# An antibody Fv against a Chitinophagaceae XRE-family helix-turn-helix domain

The starting design was an antibody Fv that sat across two neighboring patches of its target, the XRE-family helix-turn-helix domain of a Chitinophagaceae DNA-binding transcriptional regulator.

Target: MTIMESSRYIVELINFGNNVRTKRTALGMTQDDLSFHTNIERSEISRIENGKRNIEFETIVRLAEALGTSTSELFLPEKDENSLI

Starting design: VH: DVQLQESGPSLVKPSQTLSLTCSVTGDSITRQYWSWIRKFPGNRLEYMGYVTTDGSARYNPSLKSRISITRDTSKNQYYLDLNSVTTEDTATYYCANFMLSYWGQGTLVTVSA VL: DIVLTQSPATLSVTPGNSVSLSCRASQSVNKALHWYQQKSHESPRLLIKYVSRLESGIPSRFSGSGSGTDFTLSINSVETEDFGMYFCQQNFASPFTFGGGTKLEIK

Modelled complex:
């Protein structure tokens, strides 16, 4: 039973979705705004942000462009504000 | 209910630095990106630049590194500094959020000897 | 830089008539094209975002259309409060840019 690979996939989807949400809200964009900017359906934006959607590479690029960031930044681990002493 | 208000001098002499403050109420400036825009006589609008949630800034290349946008999170204010001004920098200056859906009242700055 | 060209520069209209204002982009901005109104002694006011989405509180006589490089703001039955400057703005590519504006004035 190899549920560990499933686990890693889910963790990466959640991390990516959180980074998209963080960048979008920092720009002051609603999910509708991002949907119109990217031509991705709003319901898909919501699923992506909640880590519920397998993401094609083209979609990753469109999101990075709309959010004014790089694809690599959307995969960085989400920063913990309590992580430094 | 986000509100923005510009403040600073209305008259600046050529070659000096134009310095403006935007005071933000109704939200923390650390949560969003914030912009400066100016409107010249003759109704031309120019997007000048913005400050990000981490305090870094991005600028319109047309300003030739004369511009600096900074912030003070403890005062919930962000700032515009424009160096080496000429009479061509006479304009009404606005602060706004990044998406340009909230604008300050604008402040006219005249550059004159 | 993406240049937005607005026409006409000035548009004279009798209240009650309808008008259309043009904004043309030097390259595609997809749907990242927004419309602002500025009346004398006021700050710019967002009317329409993403080509056709009316901002909350904007009268339904305002509408927008287009895509890519060719965009139109329409005002059905112009009211006296509508006179002023109208600007298009793109946030598709840096640096973000505004059109040169159309002045809507009473005939």
């Amino acid at each position: 039973m190899t549920i560990m690979e499933s686990s890693r996939y889910i963790v990466e989807l959640i991390n990516f979705g959180n980074n998209v949400r963080t960048k979008r809200t920092a720009l002051g964009m609603t999910q509708d705004d991002l949907s119109f900017h990217t031509n991705i359906e709003r319901s898909e934006i919501s699923r992506i942000e909640n880590g519920k959607r397998n993401i094609e590479f083209e979609t990753i690029v469109r999101l990075a462009e709309a959010l004014g960031t790089s694809t690599s930044e959307l995969f960085l681990p989400e920063k913990d504000e309590n992580s430094l002493i | 209910d986000v509100q923005l208000q510009e403040s600073g001098p209305s008259l600046v002499k050529p070659s000096q630095t134009l310095s403006l403050t935007c005071s933000v109420t109704g939200d923390s400036i650390t949560r969003q990106y914030w912009s400066w825009i100016r409107k010249f006589p003759g109704n031309r609008l120019e997007y000048m630049g913005y400050v990000t949630t981490d305090g870094s800034a991005r600028y319109n290349p047309s300003l030739k590194s004369r511009i600096s946008i900074t912030r003070d999170t403890s005062k919930n204010q962000y700032y515009l500094d424009l160096n080496s001004v000429t009479t061509e920098d006479t304009a009404t200056y606005y602060c706004a959020n990044f998406m340009l859906s909230y604008w300050g009242q604008g402040t006219l700055v005249t550059v004159s000897a | 830089d993406i240049v937005l060209t607005q026409s006409p520069a000035t548009l004279s209209v009798t209240p009650g008539n309808s008008v259309s204002l043009s904004c043309r982009a030097s390259q595609s901005v997809n749907k990242a094209l927004h419309w602002y109104q500025q009346k004398s002694h006021e700050s710019p006011r967002l009317l329409i975002k993403y080509v056709s989405r009316l901002e909350s509180g904007i009268p339904s006589r305002f509408s927008g259309s287009g895509s890519g490089t060719d965009f139109t703001l329409s005002i059905n039955s112009v009211e006296t409060e509508d006179f002023g400057m109208y600007f298009c703005q793109q946030n598709f590519a840096s640096p973000f840019t505004f059109g040169g504006g159309t002045k809507l004035e009473i005939k």

Numbering runs sequentially along each chain, without an antibody scheme. Binder residues carry VH or VL, and unprefixed residues are the target's. VH covered A26 through M29, where a helix runs into a loop, while VL lay against D32, D33, F36 and H37 on the next helix. All structures were computed, and every binding outcome was inferred from them rather than measured.

## CDR-L3 beside H37

The first step combined VL N91W and VL F92W, where both original residues only grazed H37. The variant was predicted to be far less able to bind than the start, which remained the baseline. No reliable pose emerged, perhaps because two indoles were too bulky here.

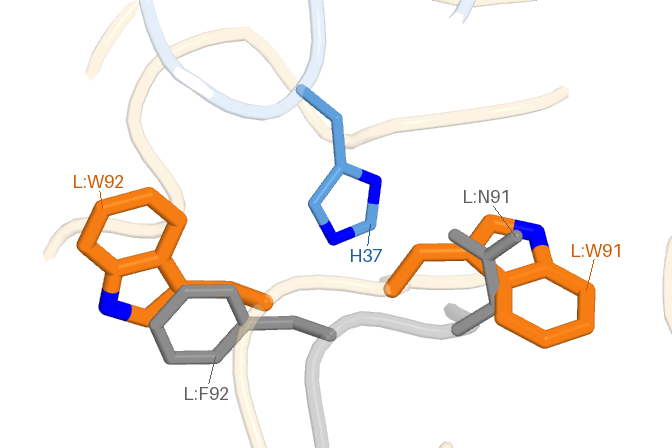
VL N91W and VL F92W near H37, with old side chains gray, new ones orange and target residues blue. Only one of the repeated predictions is pictured each time, with dashes for its possible hydrogen bonds; some don't hold up in repeat predictions, and the text doesn't count them.

## VH over A26 and L27

Next came VH Y33H and VH M99P. The tyrosine lay against A26 and L27, with a backbone-to-backbone hydrogen bond to A26, and the methionine covered G28 and M29. With this pair, the predicted grip was far worse. The model found no dependable placement; lost packing or a proline-constrained CDR-H3 could have been responsible.

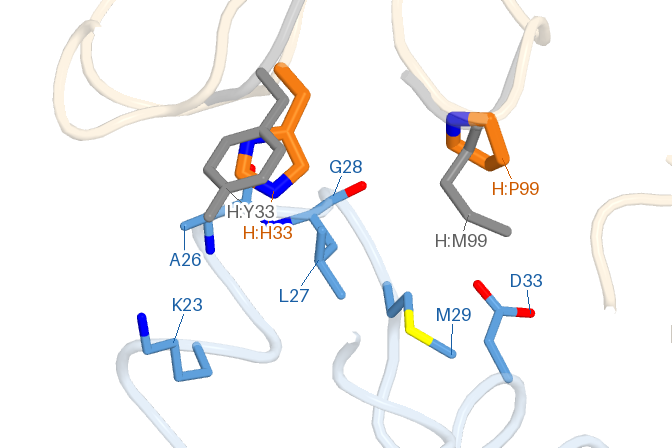
VH Y33H and VH M99P, laid onto the earlier pose, near A26, L27, G28 and M29.

VH F98L replaced a ring that rested on L27. Put simply, it made the binder stick much less tightly in the prediction. The pose became uncertain, suggesting that leucine fitted this setting poorly despite being hydrophobic.

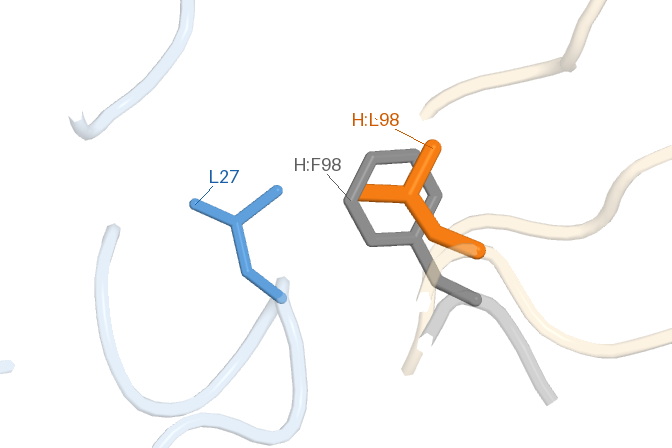
VH F98L beside L27.

VH Y33R and VH T53V changed two residues touching A26, the tyrosine also reaching L27. This variant was expected to be far less able to bind. It had no convincing pose, possibly because arginine brought charge onto a nonpolar patch, though valine's part was not isolated.

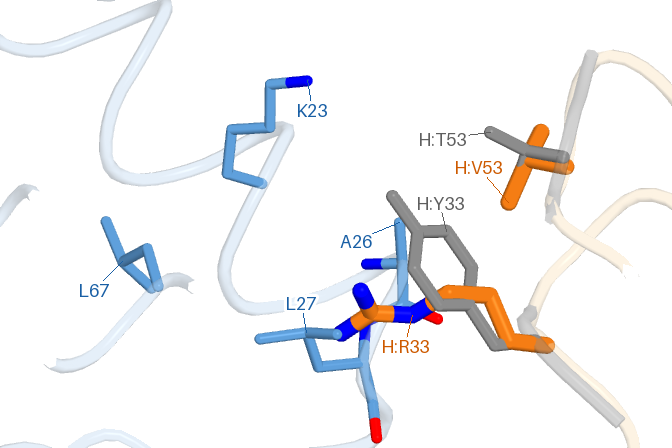
VH Y33R and VH T53V, laid onto the earlier pose, near K23, A26, L27 and L67.

VH Y33L altered that tyrosine over A26 and L27 by itself. With it, the modelled grip was far worse. Again no placement was reliable, so hydrophobicity alone apparently could not stand in for the tyrosine's fit.

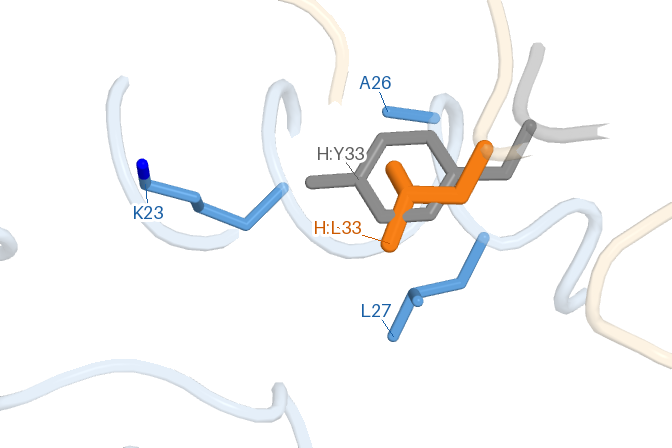
VH Y33L near K23, A26 and L27.

## CDR-H1 and the VL loops

VH Q32Y came with VL S94W. The glutamine skimmed T25, A26 and G28, and the serine had no consistent contact. The pair made the binder stick more tightly in the prediction and became the baseline. VH Y32 packed against A26, while VL W94 just brushed E65. VL K31 gained contact with F36 and VL N91 with H37, as VH T53 left A26 and VH M99 left G28. The Fv seemed to have reseated, though neither substitution could be credited alone.

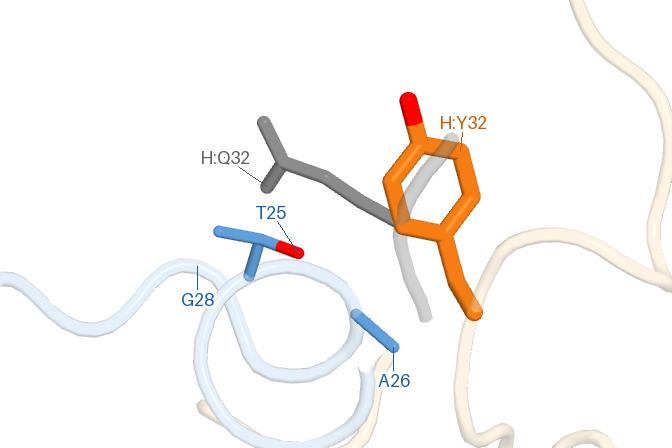
VH Q32Y near T25, A26 and G28.

VH R31Y and VL W94F then changed residues with only glancing contacts, to A26 and E65 respectively. The variant was predicted to be far less able to bind. No trustworthy pose remained, which such light contacts did not explain.

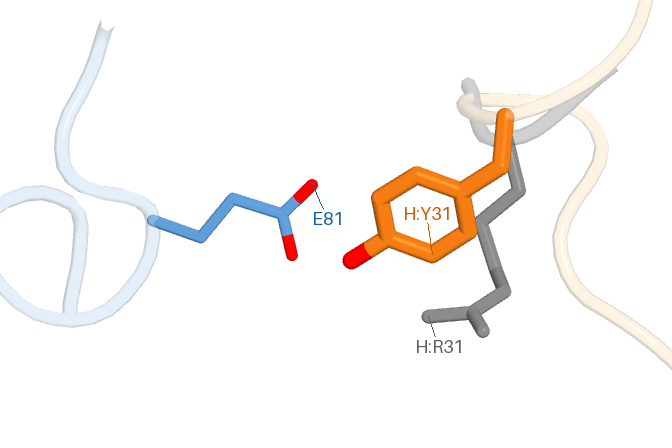
VH R31Y, laid onto the earlier pose, with E81.

VL K31I was paired with VL Y50N. The lysine lay on F36; the tyrosine covered D33, F36 and H37 and hydrogen-bonded to H37. With these, the computed grip was far worse. The complex lacked a dependable pose, plausibly because asparagine could not span the ring's broad footprint, though isoleucine may have contributed.

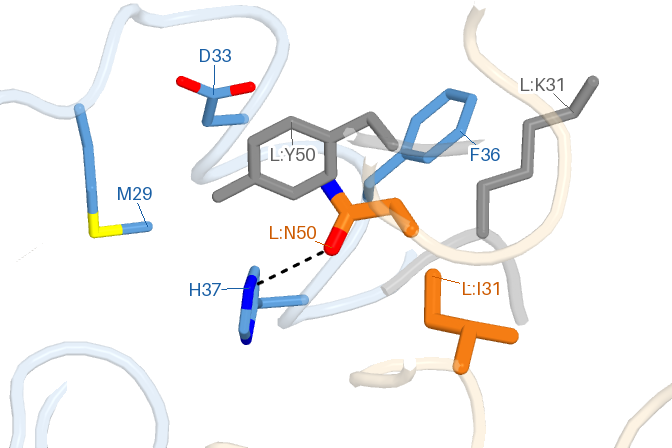
VL Y50N and VL K31I near M29, D33, F36 and H37.

## VH around L27 and G68

VH D54Y and VH F98V followed. The aspartate formed a salt bridge with K23 but sat near the like-charged E73, and the phenylalanine rested on L27. The binder was predicted to stick about as before, so the baseline stayed. VH Y54 packed on E81, VH V98 kept L27, and VL N91 lost its packing on H37. Giving up both an attraction and a repulsion may have evened out. Why valine was tolerated where leucine had not been was unclear, since both the baseline and the accompanying substitution differed.

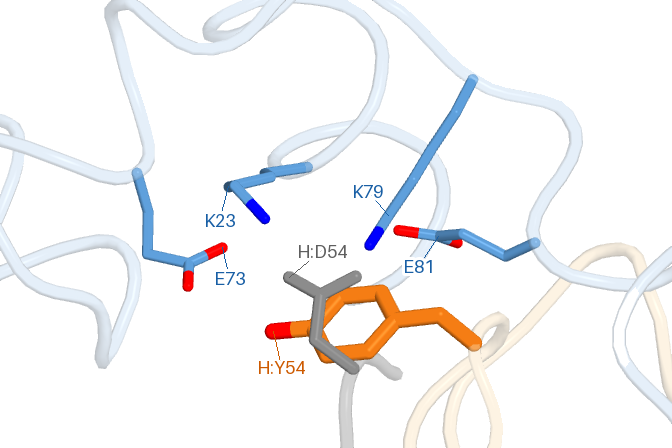
VH D54Y near K23, E73, K79 and E81.

VH Y33P replaced a tyrosine that by now touched A26, L27 and G68 and hydrogen-bonded to the L67 backbone. The variant was predicted to be better able to bind and became the baseline. Proline retained L27 and G68, while VH T52 gained G68 and T69, and VH T53 hydrogen-bonded to T69. Its compact, rigid ring may have let CDR-H2 settle onto that target loop. Histidine, arginine and leucine lack that rigidity, although they were tried on the starting design.

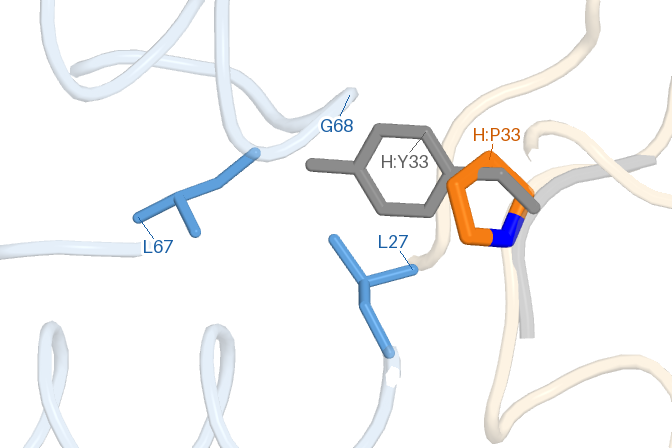
VH Y33P near L27, L67 and G68, with the old binder laid onto the new pose.

## The H37 face and the VH contacts beside it

VL F92S removed a ring lying against H37 and N39. With serine, the predicted grip was about the same, and the baseline was kept. The new residue scarcely reached H37, suggesting that the ring's packing contributed little.

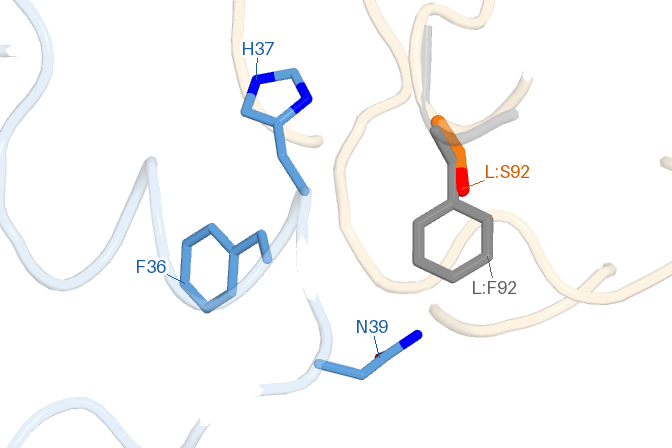
VL F92S near F36, H37 and N39.

VH Y50F and VL Y50F each removed a hydroxyl. The VH tyrosine lay on G68, and the VL tyrosine covered D33, F36 and H37, hydrogen-bonding to the last. Together they made the binder stick less tightly in the model. Both rings kept their packing, but the VL hydroxyl's bond disappeared and VH F98 left L27. A new hydrogen bond from VL N91 to H37 apparently did not compensate, though the two substitutions were not separated.

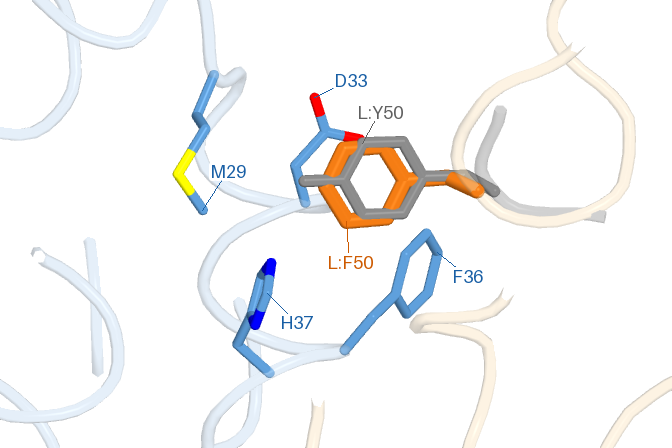
VL Y50F near M29, D33, F36 and H37.

VH Y32L and VH F98N replaced aromatics resting on A26 and on L27 and G68, respectively. The variant was expected to be far less able to bind. VH L32 now touched N39, while VH N98 lay on F36 and hydrogen-bonded to its backbone and to N39. VH Y50 lost G68 and VH T52 lost T69. VH had moved onto the patch VL had occupied, probably because its nonpolar footing was weakened.

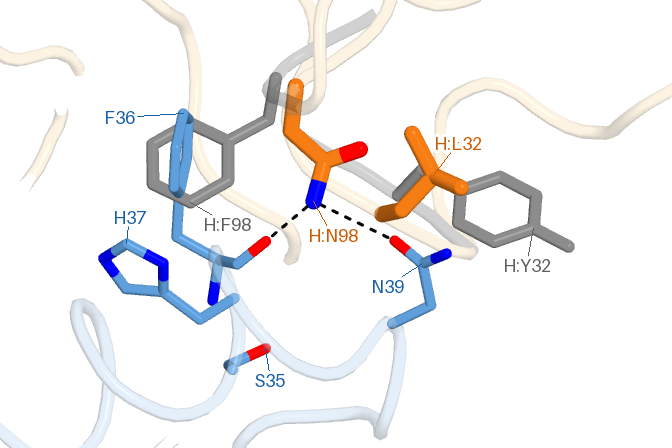
VH F98N and VH Y32L near S35, F36, H37 and N39, with the old binder laid onto the new pose.

## CDR-H2 on the G68 loop and CDR-L2 at D33

VH T52Q came with VL R53K. The threonine packed on G68 and T69, and the arginine formed a salt bridge with D33. With both, the predicted grip was better, and this became the baseline. Lysine preserved the bridge, while glutamine kept the packing and added a hydrogen bond to the S70 backbone. VH P33 left L27, and hydrogen bonds from VH T53 to T69 and VH D54 to S70 were lost. Glutamine's longer reach was a plausible cause of the gain, but lysine could have shared in it.

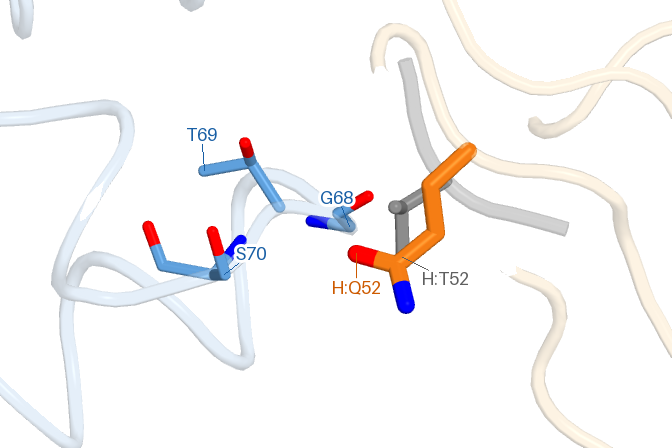
VH T52Q beside G68, T69 and S70.

## CDR-H1 and CDR-L1

VH P33Y and VL K31R changed residues sitting on G68 and F36, respectively. The pair made the binder stick far less tightly in the prediction. No reliable pose was found. Tyrosine may no longer have fitted with CDR-H2 against the target loop, although arginine's effect was unresolved.

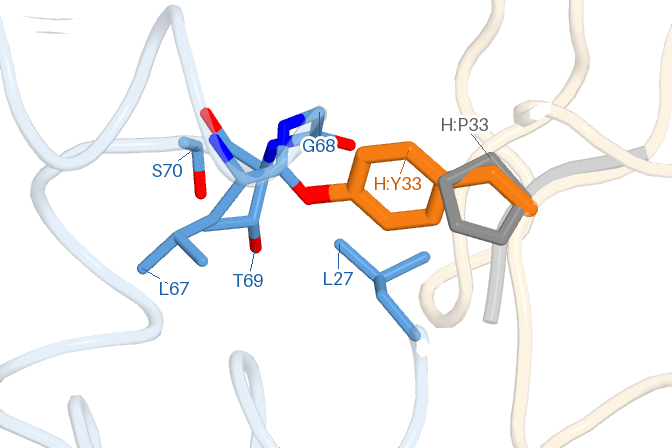
VH P33Y, laid onto the earlier pose, near L27, L67, G68, T69 and S70.

VL N30S was combined with VL A32I. The asparagine packed on F36 and hydrogen-bonded to its backbone and to N39, whereas the alanine only skirted F36 and H37. The variant was predicted to be far less able to bind. Its placement was uncertain; serine may have been too short for those bonds, or isoleucine too large for the gap.

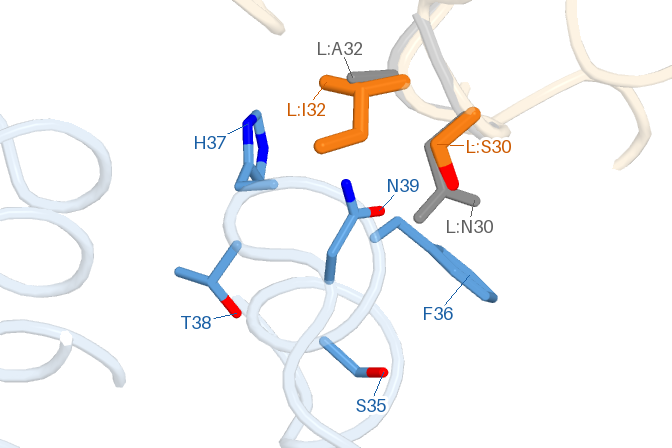
VL N30S and VL A32I, laid onto the earlier pose, near F36, H37 and N39.

## What the target wants

The best design carried VH Q32Y, VH Y33P, VH T52Q, VL R53K and VL S94W. It was predicted to bind far better than the start, with a confidently modelled interface.

Final design: VH: DVQLQESGPSLVKPSQTLSLTCSVTGDSITRYPWSWIRKFPGNRLEYMGYVQTDGSARYNPSLKSRISITRDTSKNQYYLDLNSVTTEDTATYYCANFMLSYWGQGTLVTVSA VL: DIVLTQSPATLSVTPGNSVSLSCRASQSVNKALHWYQQKSHESPRLLIKYVSKLESGIPSRFSGSGSGTDFTLSINSVETEDFGMYFCQQNFAWPFTFGGGTKLEIK

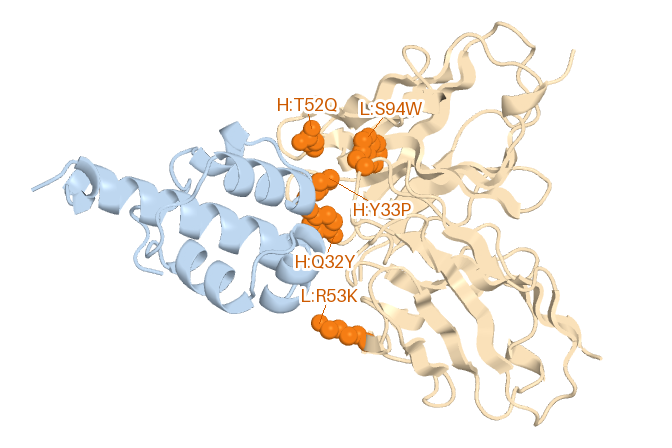
The final complex, with the target pale blue, the binder pale orange and side chains that differ from the start as orange spheres.

On the VH side, the predictions favored nonpolar cover for A26, L27, M29 and L67, supplied by VH Y32, VH F98 and VH M99. At the G68 loop they favored a compact proline at VH 33, with VH Y50 on G68 and a glutamine at VH 52 reaching the S70 backbone. Around this, VH T53 hydrogen-bonded to K23 and E73, and VH R58 paired with E65.

On the VL side, they favored a tyrosine at VL 50 spanning D33, F36 and H37, a positive charge at VL 53 facing D33, and an asparagine at VL 30 bonding to the F36 backbone and N39. VL K31 and VL N91 completed the cover of F36 and H37, while VL 92 tolerated serine.

The predictions argued against leucine at VH 33 or VH 98, at least in the starting design. With less certainty, since these changes came in pairs, they disfavored added bulk at VL 32, VL 91 and VL 92, a charge at VH 33, a polar residue at VH 98, and loss of the ring or hydroxyl at VL 50.